The target is a LAGLIDADG homing endonuclease from Polyporales, or possibly one domain of it.

Target sequence: MILAQIYNKKRLINLEKSKFTLSDPLKAVLVGNILGDVYMIKLSAKANTRVVFRQGSINTEYLLYLYSLYQYFVATPPSISSITDKFIDKTRYNLSFTTLALPCFNQLYETFYVNGKKKKEYRLILLII

Starting binder sequence: QSFFSDPKYFTIEQYNRVLNFLESLIELGKKAKEEGALEYLRETAERLYEEFKKYLEKFADKMSPEQREIFEKSLREFYEVFFQ

Predicted complex (target, then binder):
Amino acid sequence: MILAQIYNKKRLINLEKSKFTLSDPLKAVLVGNILGDVYMIKLSAKANTRVVFRQGSINTEYLLYLYSLYQYFVATPPSISSITDKFIDKTRYNLSFTTLALPCFNQLYETFYVNGKKKKEYRLILLII
Amino acid sequence: QSFFSDPKYFTIEQYNRVLNFLESLIELGKKAKEEGALEYLRETAERLYEEFKKYLEKFADKMSPEQREIFEKSLREFYEVFFQ
């Protein structure tokens, strides 16, 4: 049982959440993905930040690779969900995992987000690339 | 690209990391089977199965008997979930 699974089961205090650290390599990977399809959730100024990794099923291998990197921050295994448009009889699948809400993500949230949205200067970078 | 680094040495932390990944994928596979979505995972599962087998083959003689038994049991369960 990994640390994130223990925290999820026991409802641990904020001091114990500070034991999670985001290494420089993982920070770099996360920054690159924040500019893409990954998004961050911070529910209030006092709340900690969680990170949501989501990909369509065509990108299954990449999402599972990201999970292999971030698994220690994640209490629940990746999940798959379907969306069916009954008017065109087409089913799509998304694969996702979500981290615990942890203080180690707060600095990145403040860097890239304001009021729940990515800052405009970083949305423009995606258009240029 | 490989899901694991190509490690030279066996460590308990590395073993726990690989085993947790294997166990998490088993849970994902069971859920996907319930939802009729297993086909979307199967090609990636085939590559992962080979990587887990390579990991076991490379480090089996470094594992304790208990570690090896646990890993082999989980690898059999992975196969059953995704390929049976």
């Amino acid at each position: 049982m990994i640390l994130a699974q223990i925290y999820n089961k026991k409802r641990l205090i904020n001091l114990e959440k500070s034991k999670f650290t985001l290494s420089d390599p993982l920070k770099a990977v996360l920054v690159g993905n924040i500019l893409g399809d990954v998004y961050m959730i911070k529910l209030s100024a006092k709340a900690n930040t969680r990170v949501v990794f989501r990909q369509g099923s065509i990108n299954t291998e990449y999402l599972l690779y990201l999970y292999s990197l971030y698994q220690y921050f994640v209490a629940t295994p990746p999940s798959i969900s379907s969306i069916t448009d009954k008017f065109i009889d087409k089913t799509r699948y998304n694969l996702s995992f979500t981290t615990l809400a942890l203080p180690c993500f707060n600095q990145l949230y403040e860097t890239f987000y304001v009021n729940g949205k990515k800052k405009k200067e970083y949305r423009l970078i995606l258009l240029i690339i | 690209q490989s899901f694991f680094s190509d490690p030279k040495y066996f460590t308990i932390e590395q073993y726990n990391r690989v085993l947790n990944f294997l166990e998490s994928l088993i849970e994902l596979g069971k859920k996907a089977k319930e939802e009729g979505a297993l086909e979307y995972l199967r090609e990636t599962a085939e590559r992962l199965y080979e990587e887990f087998k390579k990991y076991l083959e490379k480090f089996a003689d470094k594992m304790s008997p208990e570690q090896r038994e646990i890993f082999e049991k989980s690898l059999r369960e992975f196969y059953e979930v995704f390929f049976q």

All structures and outcomes described here are computed predictions, and none has been tested in the laboratory.

After E27Y+G36L, the binder is predicted to hold the target more tightly than the starting design does. In the binder's first helix, Tyr27 rests against target Pro77, as Glu27 did. Leu36, in a binder loop, only grazes target Tyr93, like the glycine before it. An uncharged ring may suit proline better than a carboxylate does, but the contacts do not show which edit helps. Both are carried forward.

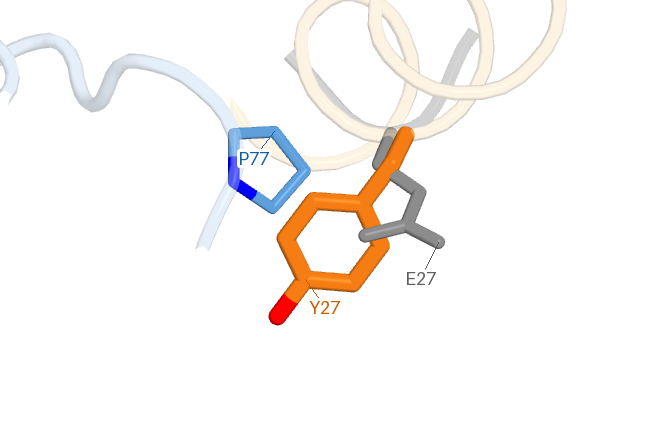
E27Y beside target Pro77, with the old side chain in gray, the new one in orange and target residues in blue. The close-ups each come from a single predicted structure, whose polar contacts are dashed; only those that persist from model to model count as bonds in the text.

The R17I+Y40F variant shows far poorer predicted binding than the best design so far. Binder Arg17 hydrogen-bonds to the backbone of target Ser68, and through its own backbone to Gln71 and Tyr72; Ile17 merely leans on Tyr72. In the second helix, Phe40 keeps the tyrosine's contacts with target Ser57 and Tyr93 and adds Ile80. The binder shifts, so that its Phe21 loses a backbone hydrogen bond to target Gln71 and its Leu28 leaves Pro78 and Ser79. Either the branched isoleucine or the missing hydroxyl could be responsible.

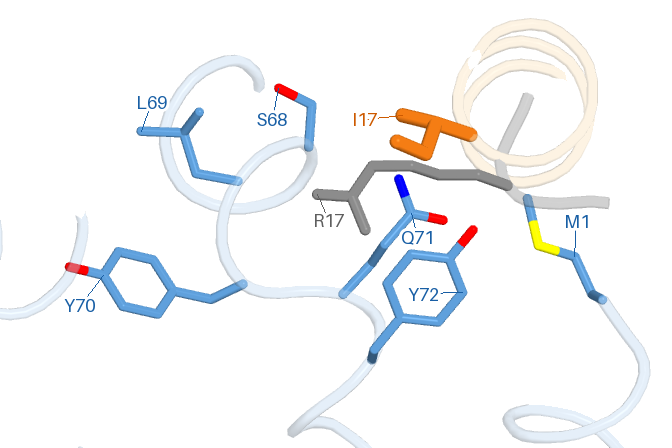
R17I with target Ser68, Gln71 and Tyr72.

With S24F+Y40I+L41Q+T44H installed, the binder is expected to be far inferior, and the model cannot place it reliably. Binder Ser24 had hydrogen-bonded to target Tyr67 while nestling against that ring and Pro77, a space that may be too tight for phenylalanine. The other edits alter the second helix where it faces target Ser57, Tyr93, Thr60 and Glu61, so the cause could lie in either helix.

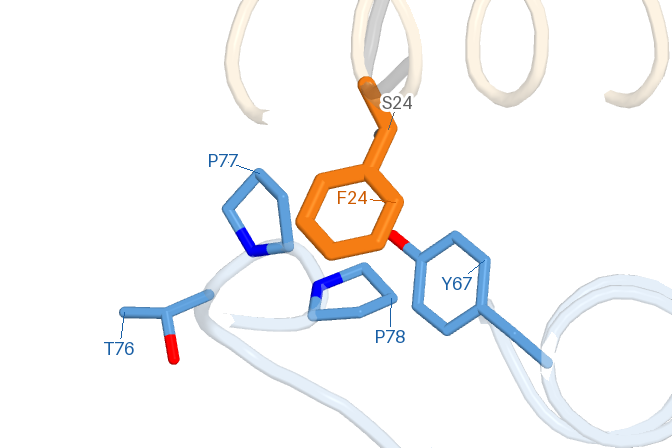
S24F, laid onto the earlier design's pose, with target Tyr67 and Pro77.

After F3L+L28I, the modelled hold on the target is much looser, with no dependable binding position. Phe3, in the binder's opening loop, had covered target Glu61, Leu64 and Tyr65, while binder Leu28 lay against Pro78, Ser79, Ile80 and Leu95. Both replacements remain hydrophobic, which suggests that shape matters at one or both sites: leucine lacks the flat ring, and isoleucine branches closer to the backbone.

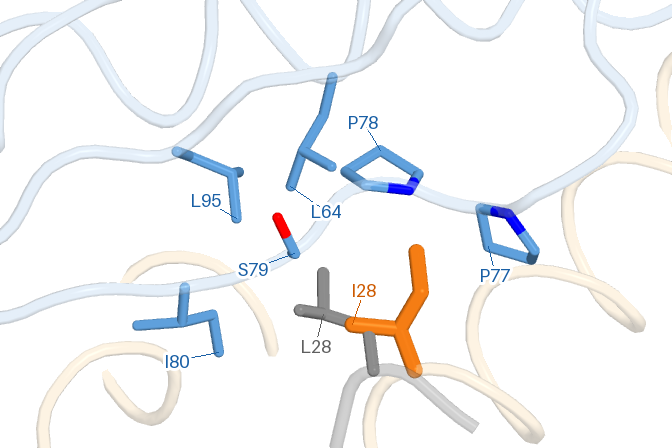
L28I with target Pro78, Ser79, Ile80 and Leu95.

The F21S+L28D variant shows much poorer computed binding, and its placement is uncertain. Serine removes the binder ring that lay over target Tyr67 and Ser68. Aspartate puts a charge where binder Leu28 met target Ile80 and Leu95, which offer it no compensating partner. Either change could plausibly undo the first helix's grip.

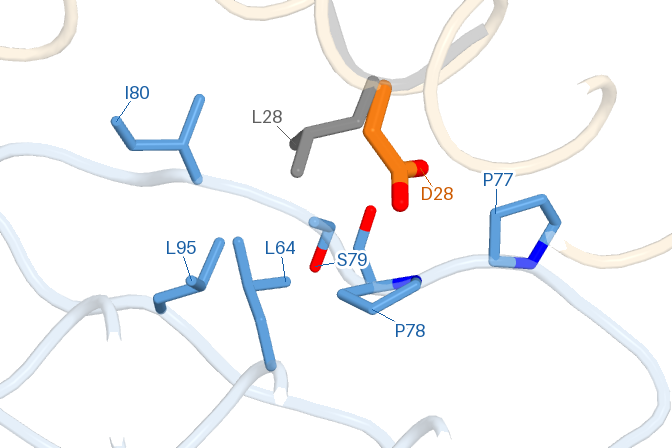
L28D, laid onto the earlier design's pose, with target Pro78, Ile80 and Leu95.

With N20D+F21I+Y27N+L36D installed, the binder is predicted to be far inferior and finds no convincing fit. Binder Asn20 had hydrogen-bonded to target Gln71, and aspartate, unlike the amide, can only accept such bonds. The binder also gives up its rings at 21 and 27, against target Tyr67 and Pro77, and gains a charge near Tyr93. Losing so much nonpolar surface is a likely cost, though no single edit can be blamed.

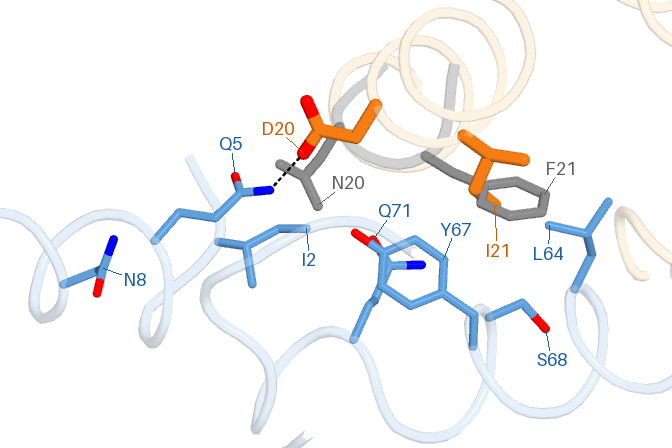
F21I and N20D with target Tyr67, Ser68 and Gln71.

After N16K+N20V+F21H+T44N, the binder is expected to hold on far more loosely, and no trustworthy complex emerges. Valine cannot reproduce the side-chain hydrogen bond from binder Asn20 to target Gln71, and histidine offers target Tyr67 a smaller, more polar ring than Phe21 did. Binder Asn16 had only skimmed target Tyr72, while Thr44 touched Thr60 and Glu61. Position 21 is again a suspect, though it never changes alone.

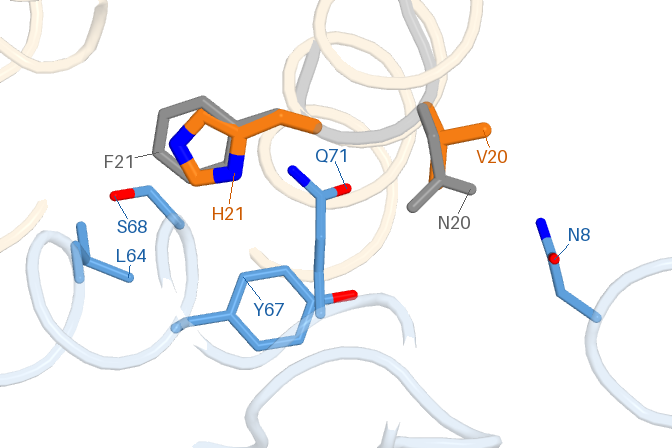
F21H and N20V, laid onto the earlier design's pose, with target Tyr67, Ser68 and Gln71.

The N16Q+Y27K+A32L+L48I variant shows far poorer predicted binding, without a reliable placement. Of the binder residues replaced, only Tyr27 made a firm contact, with target Pro77; Asn16, Ala32 and Leu48 just brushed Tyr72, Ile80 and Leu64, respectively. These contacts do little to explain so large a loss. Lysine may suit the proline poorly, or the edits at 32 and 48 may disturb the binder's own fold.

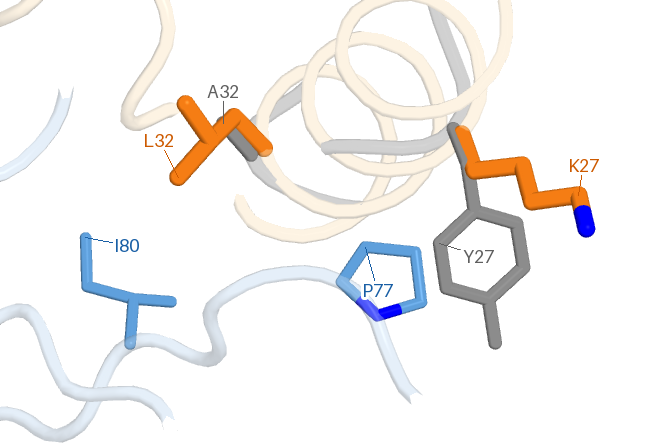
Y27K and A32L with target Pro77 and Ile80.

With S24L+A37I installed, the binder is modelled as far inferior, and where it sits becomes unclear. Both edits enlarge small binder residues that lie close to the target: Ser24 against Tyr67 and Pro77, and Ala37 against Ile80 and Tyr93. Crowding is a reasonable inference, and leucine, like phenylalanine earlier, also forfeits the serine's hydrogen bond to Tyr67.

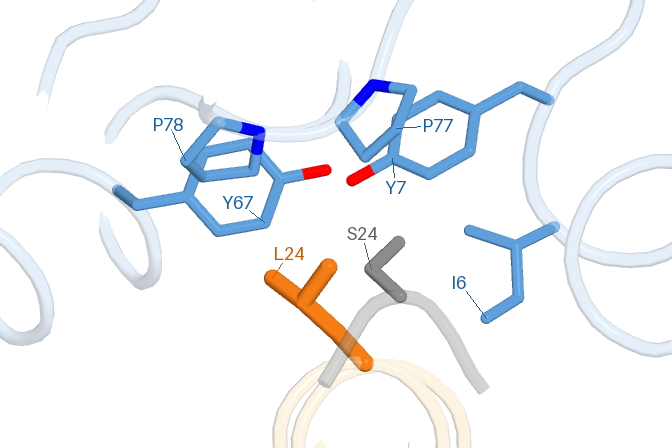
S24L with target Tyr67, Pro77 and Pro78.

After Q1M+F10Y+R17M+Y27A, the binder is predicted to hold on more tightly than the best design so far. Binder Met1 settles against target Glu61 and Tyr65, where glutamine had no lasting contact. Met17 gives up arginine's hydrogen bonds to target Ser68 and Tyr72, but keeps the backbone bond to Gln71 and lies along Gln71 and Tyr72. Ala27 still touches target Pro77, so a ring is not required there, and Tyr10 stays off the interface. Binder Asn20 also gains a hydrogen bond to target Tyr67, and Lys31 reaches Ile80. Flexible nonpolar chains beside the target's tyrosines may account for the gain, but no edit is isolated. All four are carried forward.

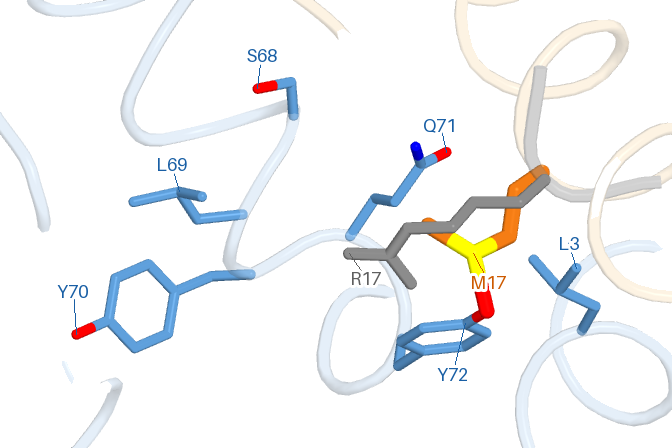
R17M with target Ser68, Gln71 and Tyr72.

The P7Y+I70L variant shows essentially unchanged predicted binding. Neither binder position, in the opening loop or the third helix, makes steady contact with the target before or after. Small gains elsewhere, such as binder Phe21 meeting target Leu64, appear to offset losses that include the hydrogen bond from binder Asn20 to target Tyr67. Neither edit is kept.

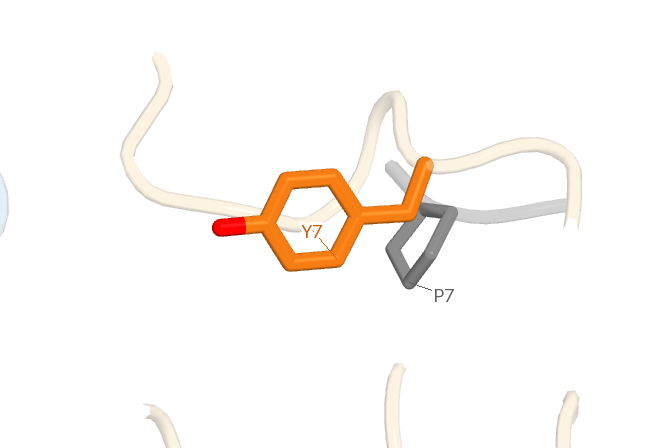
P7Y, with no target residue close enough to be drawn.

With M17G+T44A installed, the binder is expected to be about equivalent. Gly17 loses methionine's side-chain contacts with target Gln71 and Tyr72 yet retains the backbone hydrogen bond to Gln71, and Ala44 touches target Glu61 as threonine did. Binder Met1 gains contact with the target while Phe3 loses some. The backbone at 17 may therefore matter more than its side chain, which would fit the loss seen when the isoleucine variant lacked that bond. The best design so far stands.

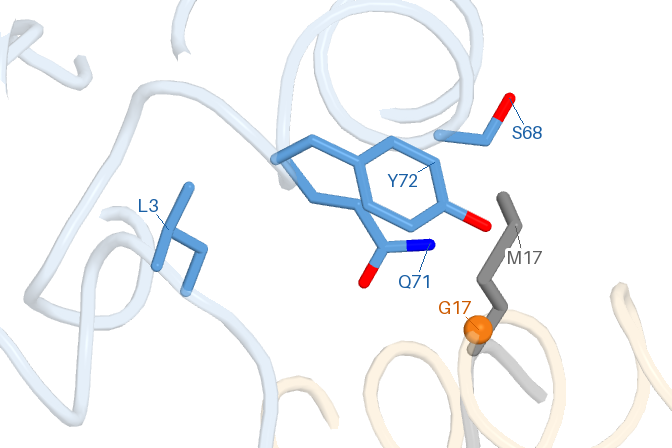
M17G with target Gln71 and Tyr72.

After P7Y+N16L+K31E+E35K, the modelled hold is about as tight as that of the best design so far. Binder Glu31 keeps lysine's contact with target Ile80 and adds hydrogen bonds to Ser79 and the Ile80 backbone. Lys35 also bonds to that backbone, which Glu35 hardly approached. Leu16 just grazes target Ile2, and Tyr7 stays clear. The new bonds may do little more than replace bonds to water, and those from binder Phe3 to target Ser68 and from Asn20 to Tyr67 are lost. The edits are not kept.

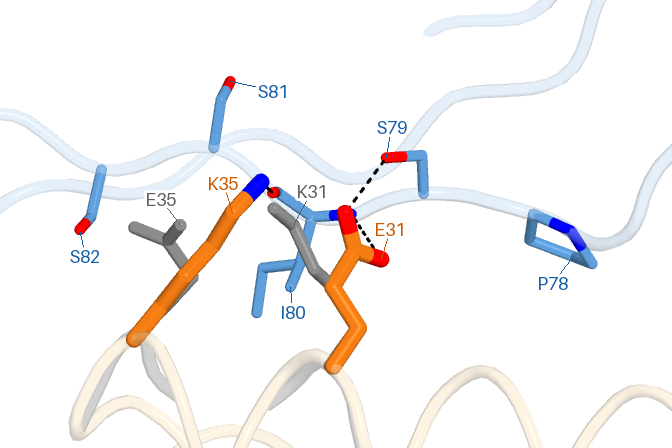
E35K and K31E with target Ser79, Ile80 and Ser81.

The S2Q+M17Q+E35K+L48M variant shows far poorer computed binding, and the model cannot settle on a complex. Glutamine makes binder position 17 more polar beside target Tyr72, while binder Ser2, Glu35 and Leu48 had only marginal contacts. Since position 17 has accepted arginine and glycine, and E35K was tolerated alongside K31E, the contacts leave this result unexplained.

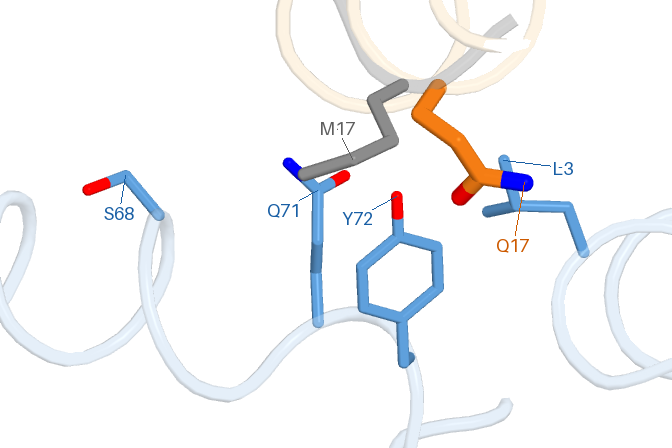
M17Q, laid onto the earlier design's pose, with target Gln71 and Tyr72.

With L25Y+L41G installed, the binder is predicted to be far inferior, and it docks differently. Binder Leu25 had rested on target Leu64, and Leu41 on Leu95. Now Tyr25 meets target Thr60 and Ile80, and the Gly41 backbone hydrogen-bonds to Glu61. A bulkier residue in one helix and a missing side chain in the other probably reshape the nonpolar face that fitted those target leucines.

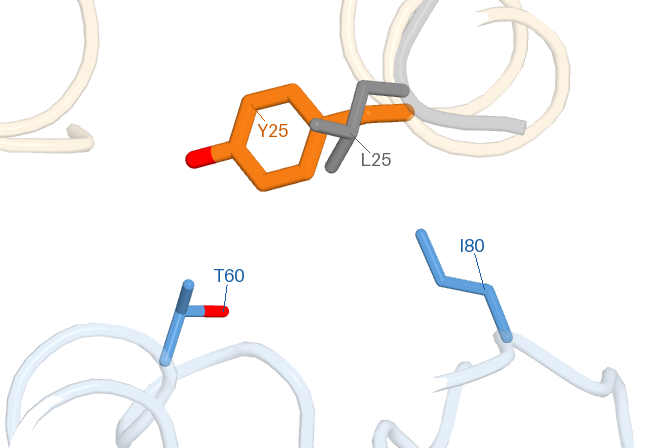
L25Y, with the old binder laid onto the new pose, beside target Thr60 and Ile80.

After L28M+A37Q+Y40L+R47Y, the binder is expected to hold on much more loosely, with no credible placement. The edits reshape binder Leu28 and enlarge Ala37, both next to target Ile80. They also remove the Tyr40 ring from target Ser57 and Tyr93 and eliminate the salt bridge between binder Arg47 and target Glu61. Any of these could contribute.

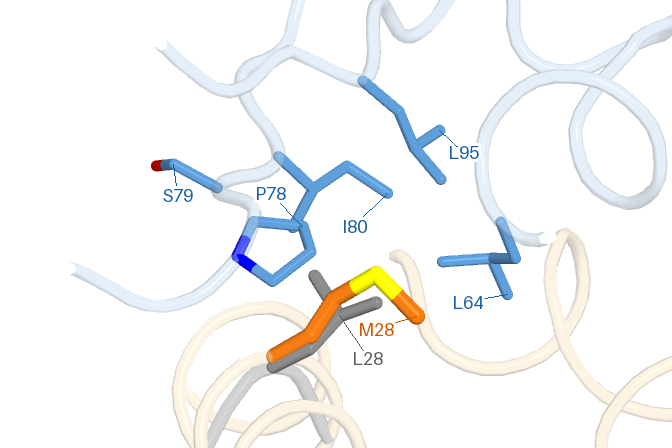
L28M, laid onto the earlier design's pose, with target Leu64, Pro78 and Ile80.

The F3Y+E13D+Y40W+L41A variant shows poorer predicted binding, in a different orientation. Binder Tyr3 leaves the target Glu61 and Tyr65 that phenylalanine covered and lies against Leu64, Tyr67 and Ser68. Trp40 moves from target Ser57 and Tyr93 to Thr60 and Glu61. Ala41 loses target Leu95 and bonds through its backbone to Glu61, while Asp13 only brushes Asn8. The glycine variant at 41 made the same bond, hinting that Leu41 helps set the orientation.

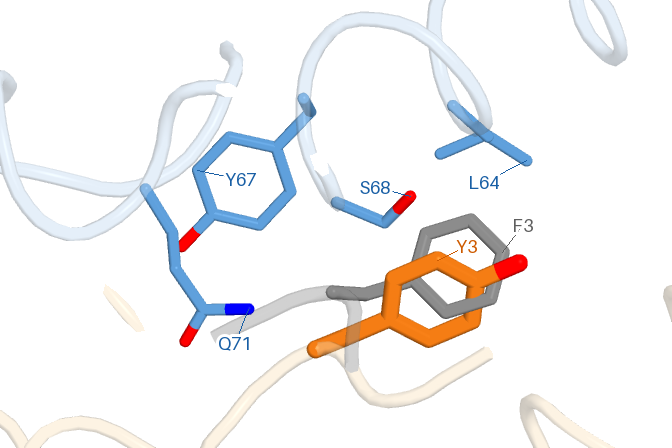
F3Y, with the old binder laid onto the new pose, beside target Leu64, Tyr67 and Ser68.

The best design overall carries Q1M+F10Y+R17M+E27A+G36L relative to the start. It is predicted to bind far better than the starting design, and its interface is modelled with confidence.

Final binder sequence: MSFFSDPKYYTIEQYNMVLNFLESLIALGKKAKEELALEYLRETAERLYEEFKKYLEKFADKMSPEQREIFEKSLREFYEVFFQ

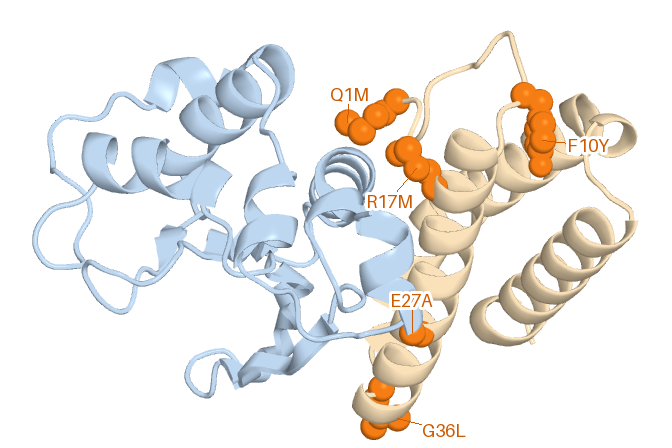
The whole final complex, with the target in pale blue, the binder in pale orange and side chains that differ from the start as orange spheres.

The predictions favor a binder that covers both the target's helical surface from Glu61 to Tyr72 and the neighbouring patch around Pro77, Ile80, Tyr93 and Leu95. On the binder, that means phenylalanine at 3 and 21 against the target helix, leucine at 25, 28 and 41 against target Leu64, Ile80 and Leu95, and tyrosine at 40 against Tyr93. Small residues suit the close approaches, with serine at 24 bonding to target Tyr67 and alanine at 37 beside Ile80. Binder Asn20 and the backbone at 17 supply hydrogen bonds to target Gln71, and Arg47 pairs with Glu61. Methionine at 1 and 17 and alanine at 27 belong to the favored combination, although the side chain at 17 appears dispensable.

The predictions disfavor variants that enlarge binder positions 24 or 37, shrink 41, or replace 3, 21, 28 or 40, even with similar residues. Extra hydrogen bonds along the target strand at Ser79 and Ile80 bring no net predicted gain. Because every variant combines edits, these preferences are inferences from groups of changes.